Mutating an antibody Fv against a PilT domain-containing protein

The target was a PilT domain-containing protein from Pseudanabaena sp. ABRG5-3.

Target sequence (residues cited without a prefix): MNRHFVLDNNILVSALLVKNSAPFWVIKKVEEMGVILYSEATLLELNQVLNRKKFIKYFTVEEKQEFIVKLIESAEFN

Starting Fv (heavy chain H: and light chain L:, each numbered sequentially): VH: QVQLVQSGAEVKKPGSSVKVSCEASGVTFNKYYISWVRQAPGQGLEWMGGISPKYGTANYAQKFQGRVTITADGLTSTVYMELSRLRSEDTAVYFCARGQSDYGGRGGYLDIWGQGTMVTVSA VL: DIQMTQSPSSLSASVGDRVTITCRASQSVYLFLNWYQQKPGKAPSLLIFSVTDLQSGVPSRFSGSGSGTDFTLTISSLQPEDFATYYCQQSYRTPVTFGQGTKVEIK

This is the structural model for those sequences.
Amino acid sequence: MNRHFVLDNNILVSALLVKNSAPFWVIKKVEEMGVILYSEATLLELNQVLNRKKFIKYFTVEEKQEFIVKLIESAEFN
Amino acid sequence: QVQLVQSGAEVKKPGSSVKVSCEASGVTFNKYYISWVRQAPGQGLEWMGGISPKYGTANYAQKFQGRVTITADGLTSTVYMELSRLRSEDTAVYFCARGQSDYGGRGGYLDIWGQGTMVTVSA
Amino acid sequence: DIQMTQSPSSLSASVGDRVTITCRASQSVYLFLNWYQQKPGKAPSLLIFSVTDLQSGVPSRFSGSGSGTDFTLTISSLQPEDFATYYCQQSYRTPVTFGQGTKVEIK
């Protein structure tokens, strides 16, 4: 059974900021149970949020890109 | 300060091979993808291939498959690009560039470029 | 392969002009769209990565926008040092591909 999940960008931001946090494990669990639904517009919004002053100090550019690539590879875009 | 320093200009005859080196300094060599991009006189940029030194995995553009070999030496932090069976249309400046991603060999955006190596192929 | 098409191929502009360069991908490249500046006799230099992100040291007059297949580089007020050739590049899939370039010249 292939379930579809919609995750708020706030959950995705939190998962990137704190590895092994509850949001991090929610994403891992969702990936085991089904597929994340996402969009290119929401992806651009995520990138803009991650570039905000209060967040950019918590990760490298490489970590952000790695996270986004993994999201693209595991998500279904519509 | 991170730099990519390439070997010097070369003049080659058709049918021969050229090997250009690209030495990285000021950076952890194994963390980054190194691409090779060439530019013929008056022309645009053409990606030839690249290598992930961490995984030893090279990728090549189909146009160059069978003629190009890209290798890495972790001891000297140097990547090499060898192009064989040279033709006059291979006359170009060859750049190495650091890609920001070692996940799956995607090439990434190229944030640091070598100075370029002019290779001239003429009879 | 993902083909990248820039428009225009060249343009003439005056210092202070707003300049817009477009780039179209043959399929979605998501956020993996980057812009480079190249001056004659020099290696390219990264201006913008991930569509909108300015590389360190790049002036704020440069900005990028777009998503999916359609992207734009904007120079809000052209300066003398901005006369160069600009390339877009997708970094989503190998082979990595560049647009054909846009030459920005002094009017």
């Amino acid at each position: 059974m292939n379930r579809h999940f919609v995750l708020d960008n706030n959950i995705l931001v939190s998962a990137l900021l704190v590895k092994n946090s509850a949001p991090f494990w929610v994403i891992k669990k969702v990936e085991e149970m089904g597929v994340i639904l996402y969009s290119e517009a929401t992806l651009l919004e995520l990138n803009q949020v991650l570039n905000r002053k209060k967040f950019i100090k918590y990760f490298t550019v490489e970590e952000k890109q790695e996270f986004i690539v993994k999201l693209i590879e595991s998500a279904e875009f519509n | 300060q991170v730099q990519l320093v390439q070997s010097g200009a070369e003049v080659k005859k058709p049918g021969s091979s050229v090997k250009v080196s690209c030495e990285a300094s000021g950076v952890t060599f194994n963390k980054y993808y190194i691409s090779w991009v060439r530019q013929a006189p008056g022309q645009g940029l053409e990606w030839m291939g690249g290598i992930s030194p961490k995984y030893g995995t090279a990728n090549y553009a189909q146009k160059f498959q069978g003629r190009v070999t890209i290798t890495a030496d972790g001891l000297t932090s140097t990547v090499y690009m060898e192009l064989s069976r040279l033709r006059s249309e291979d006359t170009a400046v060859y750049f190495c560039a650091r890609g920001q991603s070692d996940y799956g060999g995607r090439g990434g955006y190229l944030d640091i470029w070598g100075q370029g190596t002019m290779v001239t192929v003429s009879a | 392969d993902i083909q990248m098409t820039q428009s225009p191929s060249s343009l003439s502009a005056s210092v202070g002009d707003r300049v817009t360069i477009t780039c179209r991908a043959s399929q979605s490249v998501y956020l993996f769209l980057n812009w480079y500046q190249q001056k004659p006799g020099k290696a390219p230099s990264l201006l913008i990565f991930s569509v909108t992100d300015l590389q360190s040291g790049v002036p704020s007059r440069f900005s990028g926008s777009g998503s999916g297949t359609d992207f734009t580089l904007t120079i809000s007020s052209l300066q003398p040092e901005d006369f160069a050739t600009y390339y877009c590049q997708q970094s989503y899939r190998t082979p990595v591909t560049f647009g054909q370039g846009t030459k920005v010249e002094i009017k």

All complexes were modeled, and the binding outcomes were predicted from them rather than measured.

1. The first mutant had threonine in place of L:Tyr30, a CDR-L1 residue that lay against Glu40, Leu43, Ile72 and Phe77. For this mutation, predicted binding to the target was steady, and the starting Fv remained the working design. Threonine only grazed Glu40, Leu43 and Ile72, while L:Phe49 gained contact with Gln65 and H:Gln100 parted from Glu62. The aromatic ring appeared dispensable.

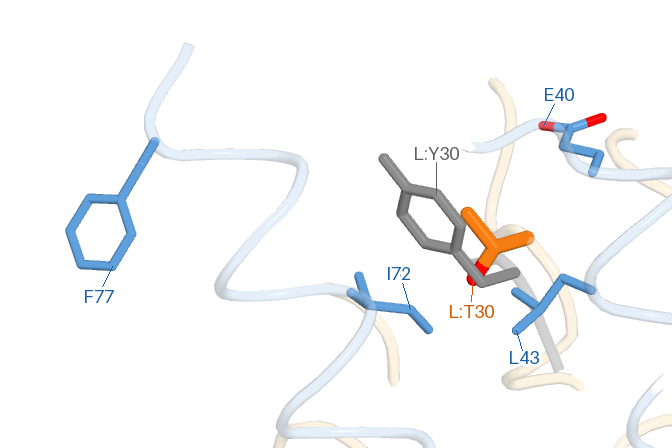
Threonine (orange) in place of L:Tyr30 (gray), with target Glu40, Leu43, Ile72 and Phe77 in blue. The close-ups each come from a single predicted structure, whose polar contacts are dashed; the text follows the consensus of the predictions, so the two can differ.

2. Glycine was tried in place of L:Tyr30, over the same largely nonpolar patch. Put simply, it made the modeled binder stick to the target less tightly, and it was dropped. No reliable binding arrangement emerged. Since threonine had sufficed, the position probably needed some side chain, either to cover the patch or to restrain the loop.

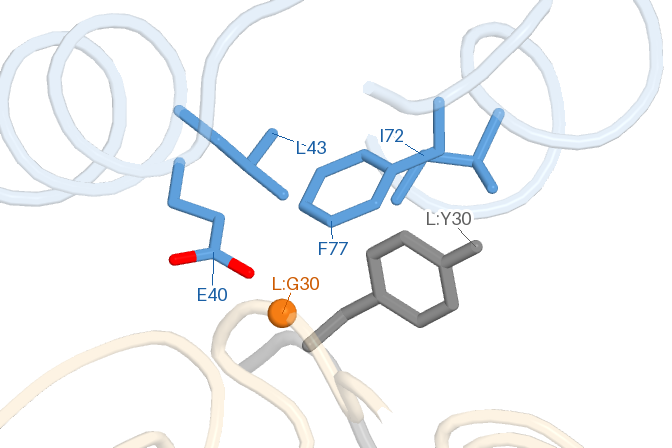
Glycine in place of L:Tyr30, with target Glu40, Leu43, Ile72 and Phe77.

3. Asparagine went in place of L:Ser28, which hydrogen-bonded to Glu40 from CDR-L1. Its effect on the binder was to lower predicted affinity, so serine stayed. The complex was too uncertain to interpret, but the longer amide may have been unable to reproduce serine's bonding geometry.

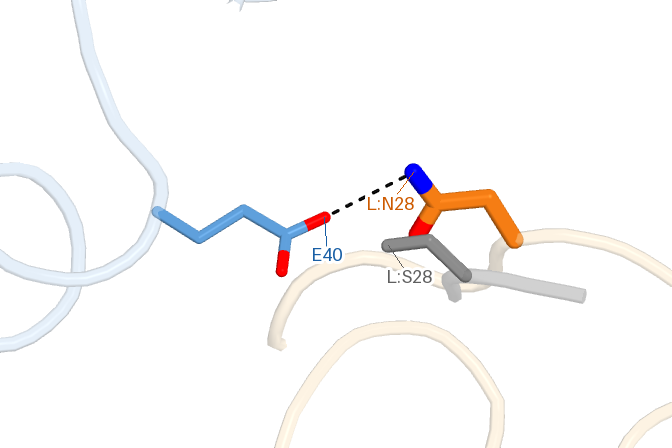
Asparagine in place of L:Ser28, with target Glu40.

4. This mutant carried serine in place of H:Arg106, a CDR-H3 residue salt-bridged to Glu73. As a result, predicted affinity was neither gained nor lost, and arginine was retained. Serine made no lasting target contact, and H:Gln100 lost its hydrogen bond to Glu62. The salt bridge seemed to contribute little, as is common when water competes for surface charges.

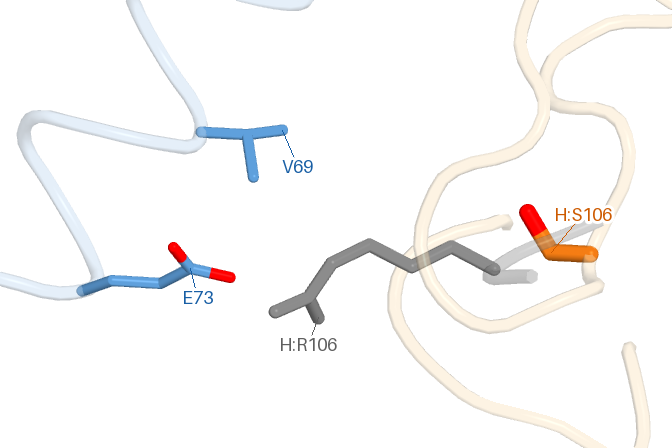
Serine in place of H:Arg106, with target Val69 and Glu73.

5. A mutant with proline in place of H:Tyr109, which rested on Val61 and Gln65 from CDR-H3, was built from the working design. It was predicted to bind neither more strongly nor more weakly, and was set aside. Proline merely brushed Gln65. The bond from H:Gln100 to Glu62 and the contact of L:Leu31 with Ile68 both disappeared. A stiffer loop may have offset these losses.

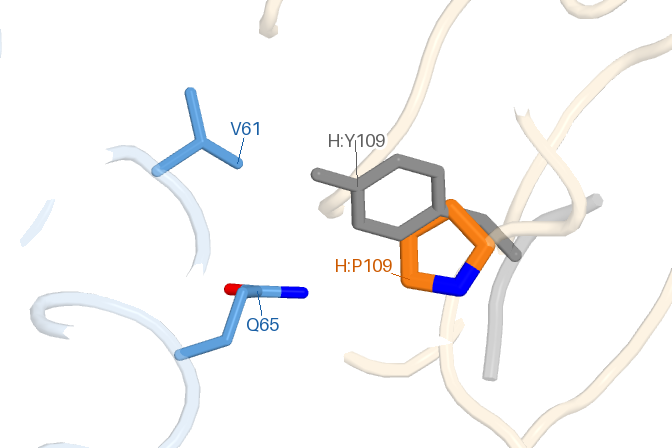
Proline in place of H:Tyr109, with target Val61 and Gln65.

6. Tyrosine was put in place of L:Thr52, a CDR-L2 residue that lightly touched Leu44, Asn47 and Asn51. For this mutation, computed binding was lower, and threonine stayed. The mutant could not be placed on the target with confidence. A large ring plausibly needed more room than this helix face allowed.

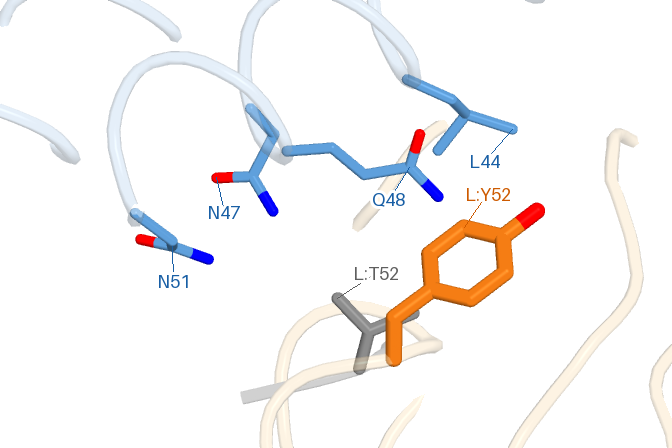
Tyrosine in place of L:Thr52, with target Leu44, Asn47, Gln48 and Asn51.

7. Next came tyrosine in place of L:Ser28, the hydrogen-bond partner of Glu40. In short, the binder was expected to stick less tightly, and the mutation was discarded. Its contacts could not be established. Asparagine and tyrosine can both donate hydrogen bonds, so their shared result suggested that serine's small size mattered.

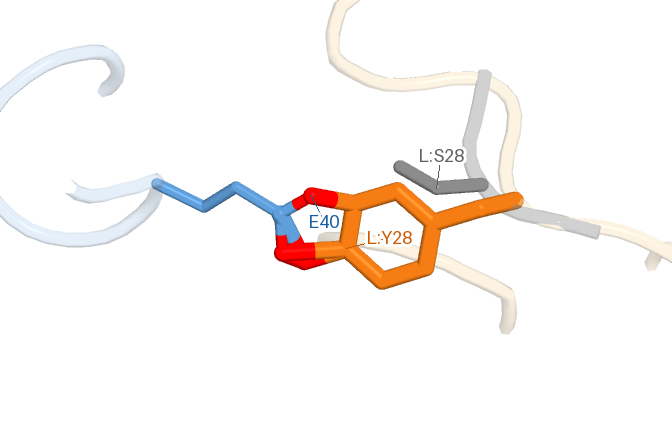
Tyrosine in place of L:Ser28, with target Glu40.

8. This mutant combined valine in place of L:Phe32 with histidine in place of L:Asp53. The CDR-L1 phenylalanine had covered Val69 and Ile72, while the CDR-L2 aspartate had hydrogen-bonded to Asn47 and Asn51 and formed a salt bridge with Lys64. What the pair did was lower predicted affinity, and neither was kept. No dependable complex was obtained. Reduced nonpolar contact, loss of the negative charge or both could have been responsible.

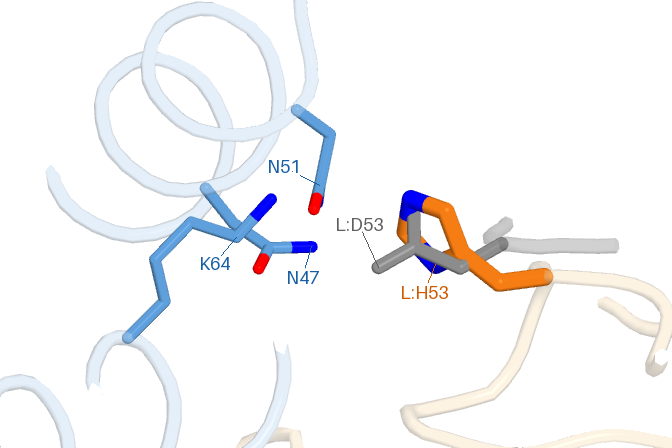
Histidine in place of L:Asp53, with target Asn47, Asn51 and Lys64.

9. Histidine went in place of H:Gly108, a CDR-H3 residue with no persistent target contact. Computed affinity was neither gained nor lost as a result, so glycine remained. Histidine likewise found no stable partner. Elsewhere, H:Arg106 settled against Glu73 and H:Gln100 lost its bond to Glu62. The position apparently had room for bulk but little use for it.

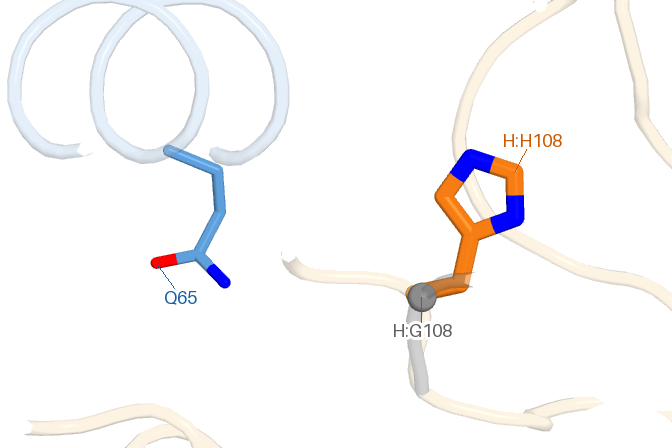
Histidine in place of H:Gly108, with target Gln65.

10. Phenylalanine in place of H:Gln100 and leucine in place of H:Asp102 were built into CDR-H3 of the working design. The glutamine had touched and hydrogen-bonded to Glu62, whereas the aspartate had no consistent partner. This mutant was the stronger predicted binder and became the working design. H:Phe100 lay against Glu62 without the hydrogen bond, and H:Leu102 reached Gln65. The backbone of framework residue L:Gly68 bonded to Glu40, and contact with Ile68 passed from L:Leu31 to L:Phe32. Added nonpolar surface and less negative charge near a glutamate-rich helix may both have helped, but neither mutation could be credited alone.

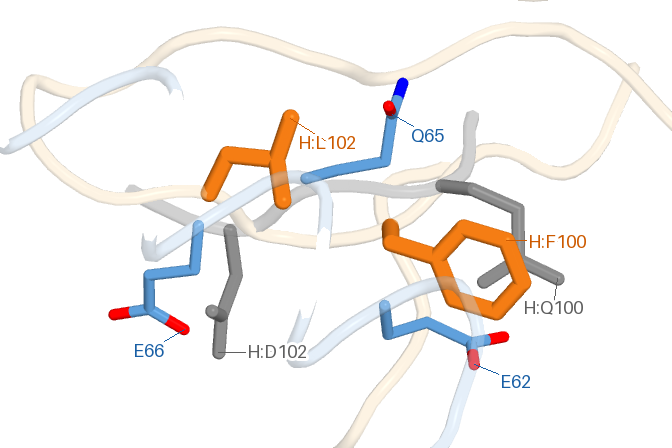
Phenylalanine in place of H:Gln100 and leucine in place of H:Asp102, with target Glu62, Gln65 and Glu66.

11. Proline was then tried in place of the new H:Phe100, which rested on Glu62. For this mutation, predicted binding held steady, and phenylalanine was retained. Proline also lay against Glu62, although H:Tyr103 lost contact with Glu73. The preceding gain therefore seemed not to require an aromatic ring here.

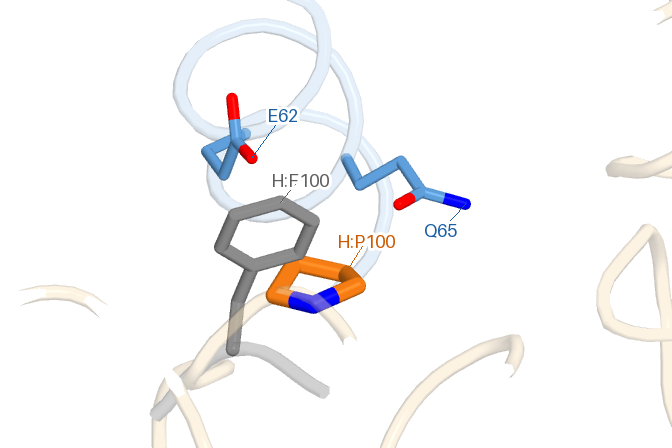
Proline in place of H:Phe100, with target Glu62 and Gln65.

12. Glutamine went in place of L:Asp53, the partner of Asn47, Asn51 and Lys64. Put simply, the modeled binder stuck less tightly, so aspartate stayed. No trustworthy arrangement was found. Glutamine is longer and neutral, so it probably fitted the asparagines poorly as well as forfeiting the salt bridge.

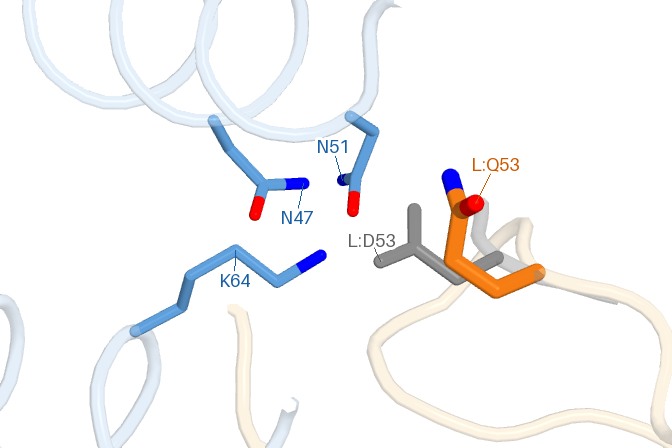
Glutamine in place of L:Asp53, with target Asn47, Asn51 and Lys64.

13. Proline in place of H:Tyr109 was tried again, now alongside H:Phe100 and H:Leu102, where the tyrosine rested only on Val61. Its effect here was to raise predicted affinity, and this mutant became the working design. Proline sat against Gln65, H:Lys31 formed a salt bridge with Glu62, H:Tyr55 hydrogen-bonded to Glu66, and L:Leu31 recovered Ile68 from L:Phe32. Packing of H:Tyr103 against Glu66 and of L:Tyr92 against Ile72 was lost. Because the same mutation had been neutral in mutant 5, its benefit apparently depended on the altered CDR-H3, which proline may have held in a useful shape.

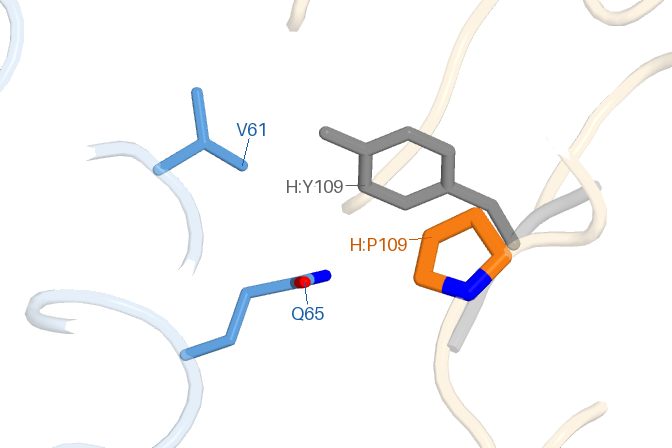
Proline in place of H:Tyr109, with target Val61 and Gln65.

14. This mutant had alanine in place of L:Val51, a CDR-L2 residue without lasting target contact. As a result, expected affinity was neither gained nor lost, and valine remained. Alanine did not engage the target either, and L:Leu31 lost touch with Ile68. Trimming a side chain at the margin of the interface seemed to cost little.

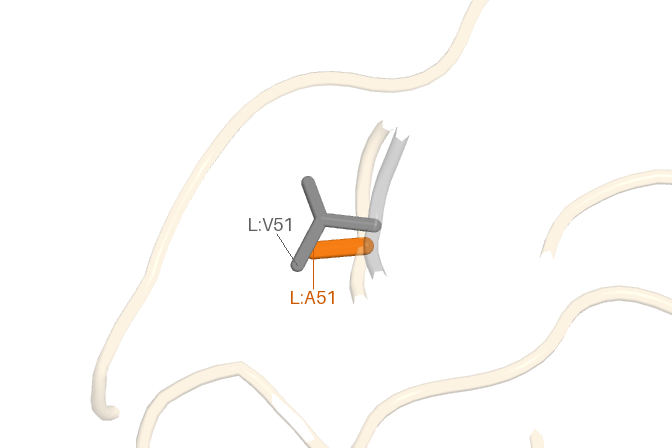
Alanine in place of L:Val51, with no target residue near enough to be drawn.

15. Tyrosine in place of H:Phe100 and isoleucine in place of L:Leu31 were built into the working design. The phenylalanine had touched Glu62, and the CDR-L1 leucine had nestled among Leu43, Leu44, Asn47 and Ile68. This mutant was the weaker predicted binder and was dropped. Both new residues kept those partners, L:Val51 reached Leu44, and H:Tyr55 lost its bond to Glu66. These contacts did not clearly explain the decline or show which mutation caused it.

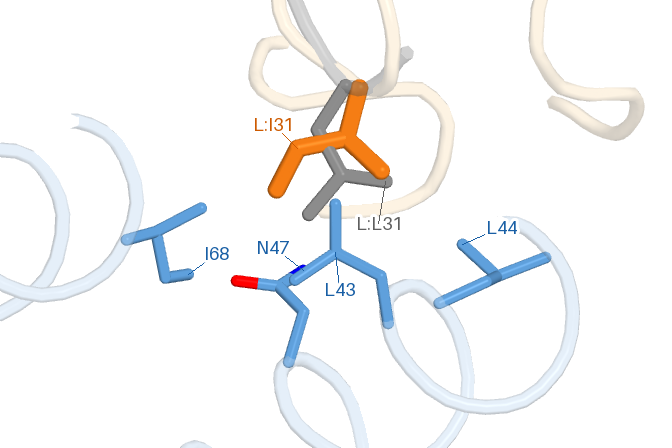
Isoleucine in place of L:Leu31, with target Leu43, Leu44, Asn47 and Ile68.

16. Leucine was put in place of L:Phe32, which covered Val69 and Ile72. For this mutation, predicted binding was higher, and the mutant became the working design. Leucine kept both partners, while in CDR-L3, L:Tyr92 regained Ile72 and L:Arg93 formed a salt bridge with Glu73. The bond from H:Tyr55 to Glu66 and the contact of L:Leu31 with Ile68 were lost. A smaller side chain that still reached the nonpolar patch may have let CDR-L3 approach more closely.

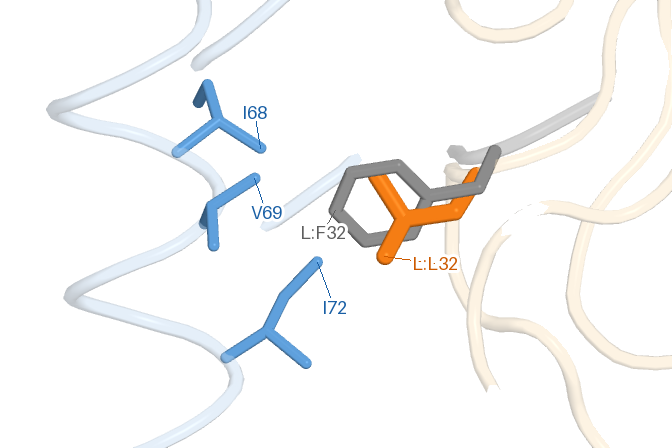
Leucine in place of L:Phe32, with target Ile68, Val69 and Ile72.

Mutant 16 was the best design overall, carrying H:Phe100, H:Leu102, H:Pro109 and L:Leu32. It was predicted to bind far better than the starting Fv, and its interface was modeled with moderate confidence.

Final sequence: VH: QVQLVQSGAEVKKPGSSVKVSCEASGVTFNKYYISWVRQAPGQGLEWMGGISPKYGTANYAQKFQGRVTITADGLTSTVYMELSRLRSEDTAVYFCARGFSLYGGRGGPLDIWGQGTMVTVSA VL: DIQMTQSPSSLSASVGDRVTITCRASQSVYLLLNWYQQKPGKAPSLLIFSVTDLQSGVPSRFSGSGSGTDFTLTISSLQPEDFATYYCQQSYRTPVTFGQGTKVEIK

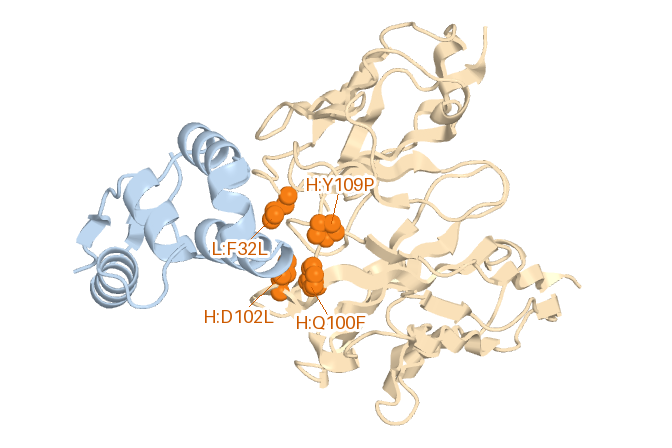
The whole final complex, with the target in pale blue, the binder in pale orange and the side chains that differ from the start as orange spheres.

The predictions favored a light chain that covered the target's nonpolar helical surface and placed short polar residues around it. Leucine suited both L:31, against Leu43 and Leu44, and L:32, against Val69 and Ile72. Position L:30 accepted tyrosine or threonine. Serine was preferred at L:28, beside Glu40, and aspartate at L:53, where it met Asn47, Asn51 and Lys64.

In the heavy chain, the predictions favored a less polar CDR-H3 along Glu62, Gln65 and Glu66. That meant phenylalanine at H:100 (proline did as well when tried) together with leucine at H:102, and then proline at H:109. Basic residues at H:31, H:106 and L:93 faced Glu62 or Glu73, although H:Arg106 had been replaceable in the starting Fv.

The changes to avoid, judging by predicted binding, were larger side chains at L:28, a bulky ring at L:52, glycine at L:30 and loss of the carboxylate at L:53. Valine at L:32 with histidine at L:53, and tyrosine at H:100 with isoleucine at L:31, were also disfavored, though they were tested only as pairs.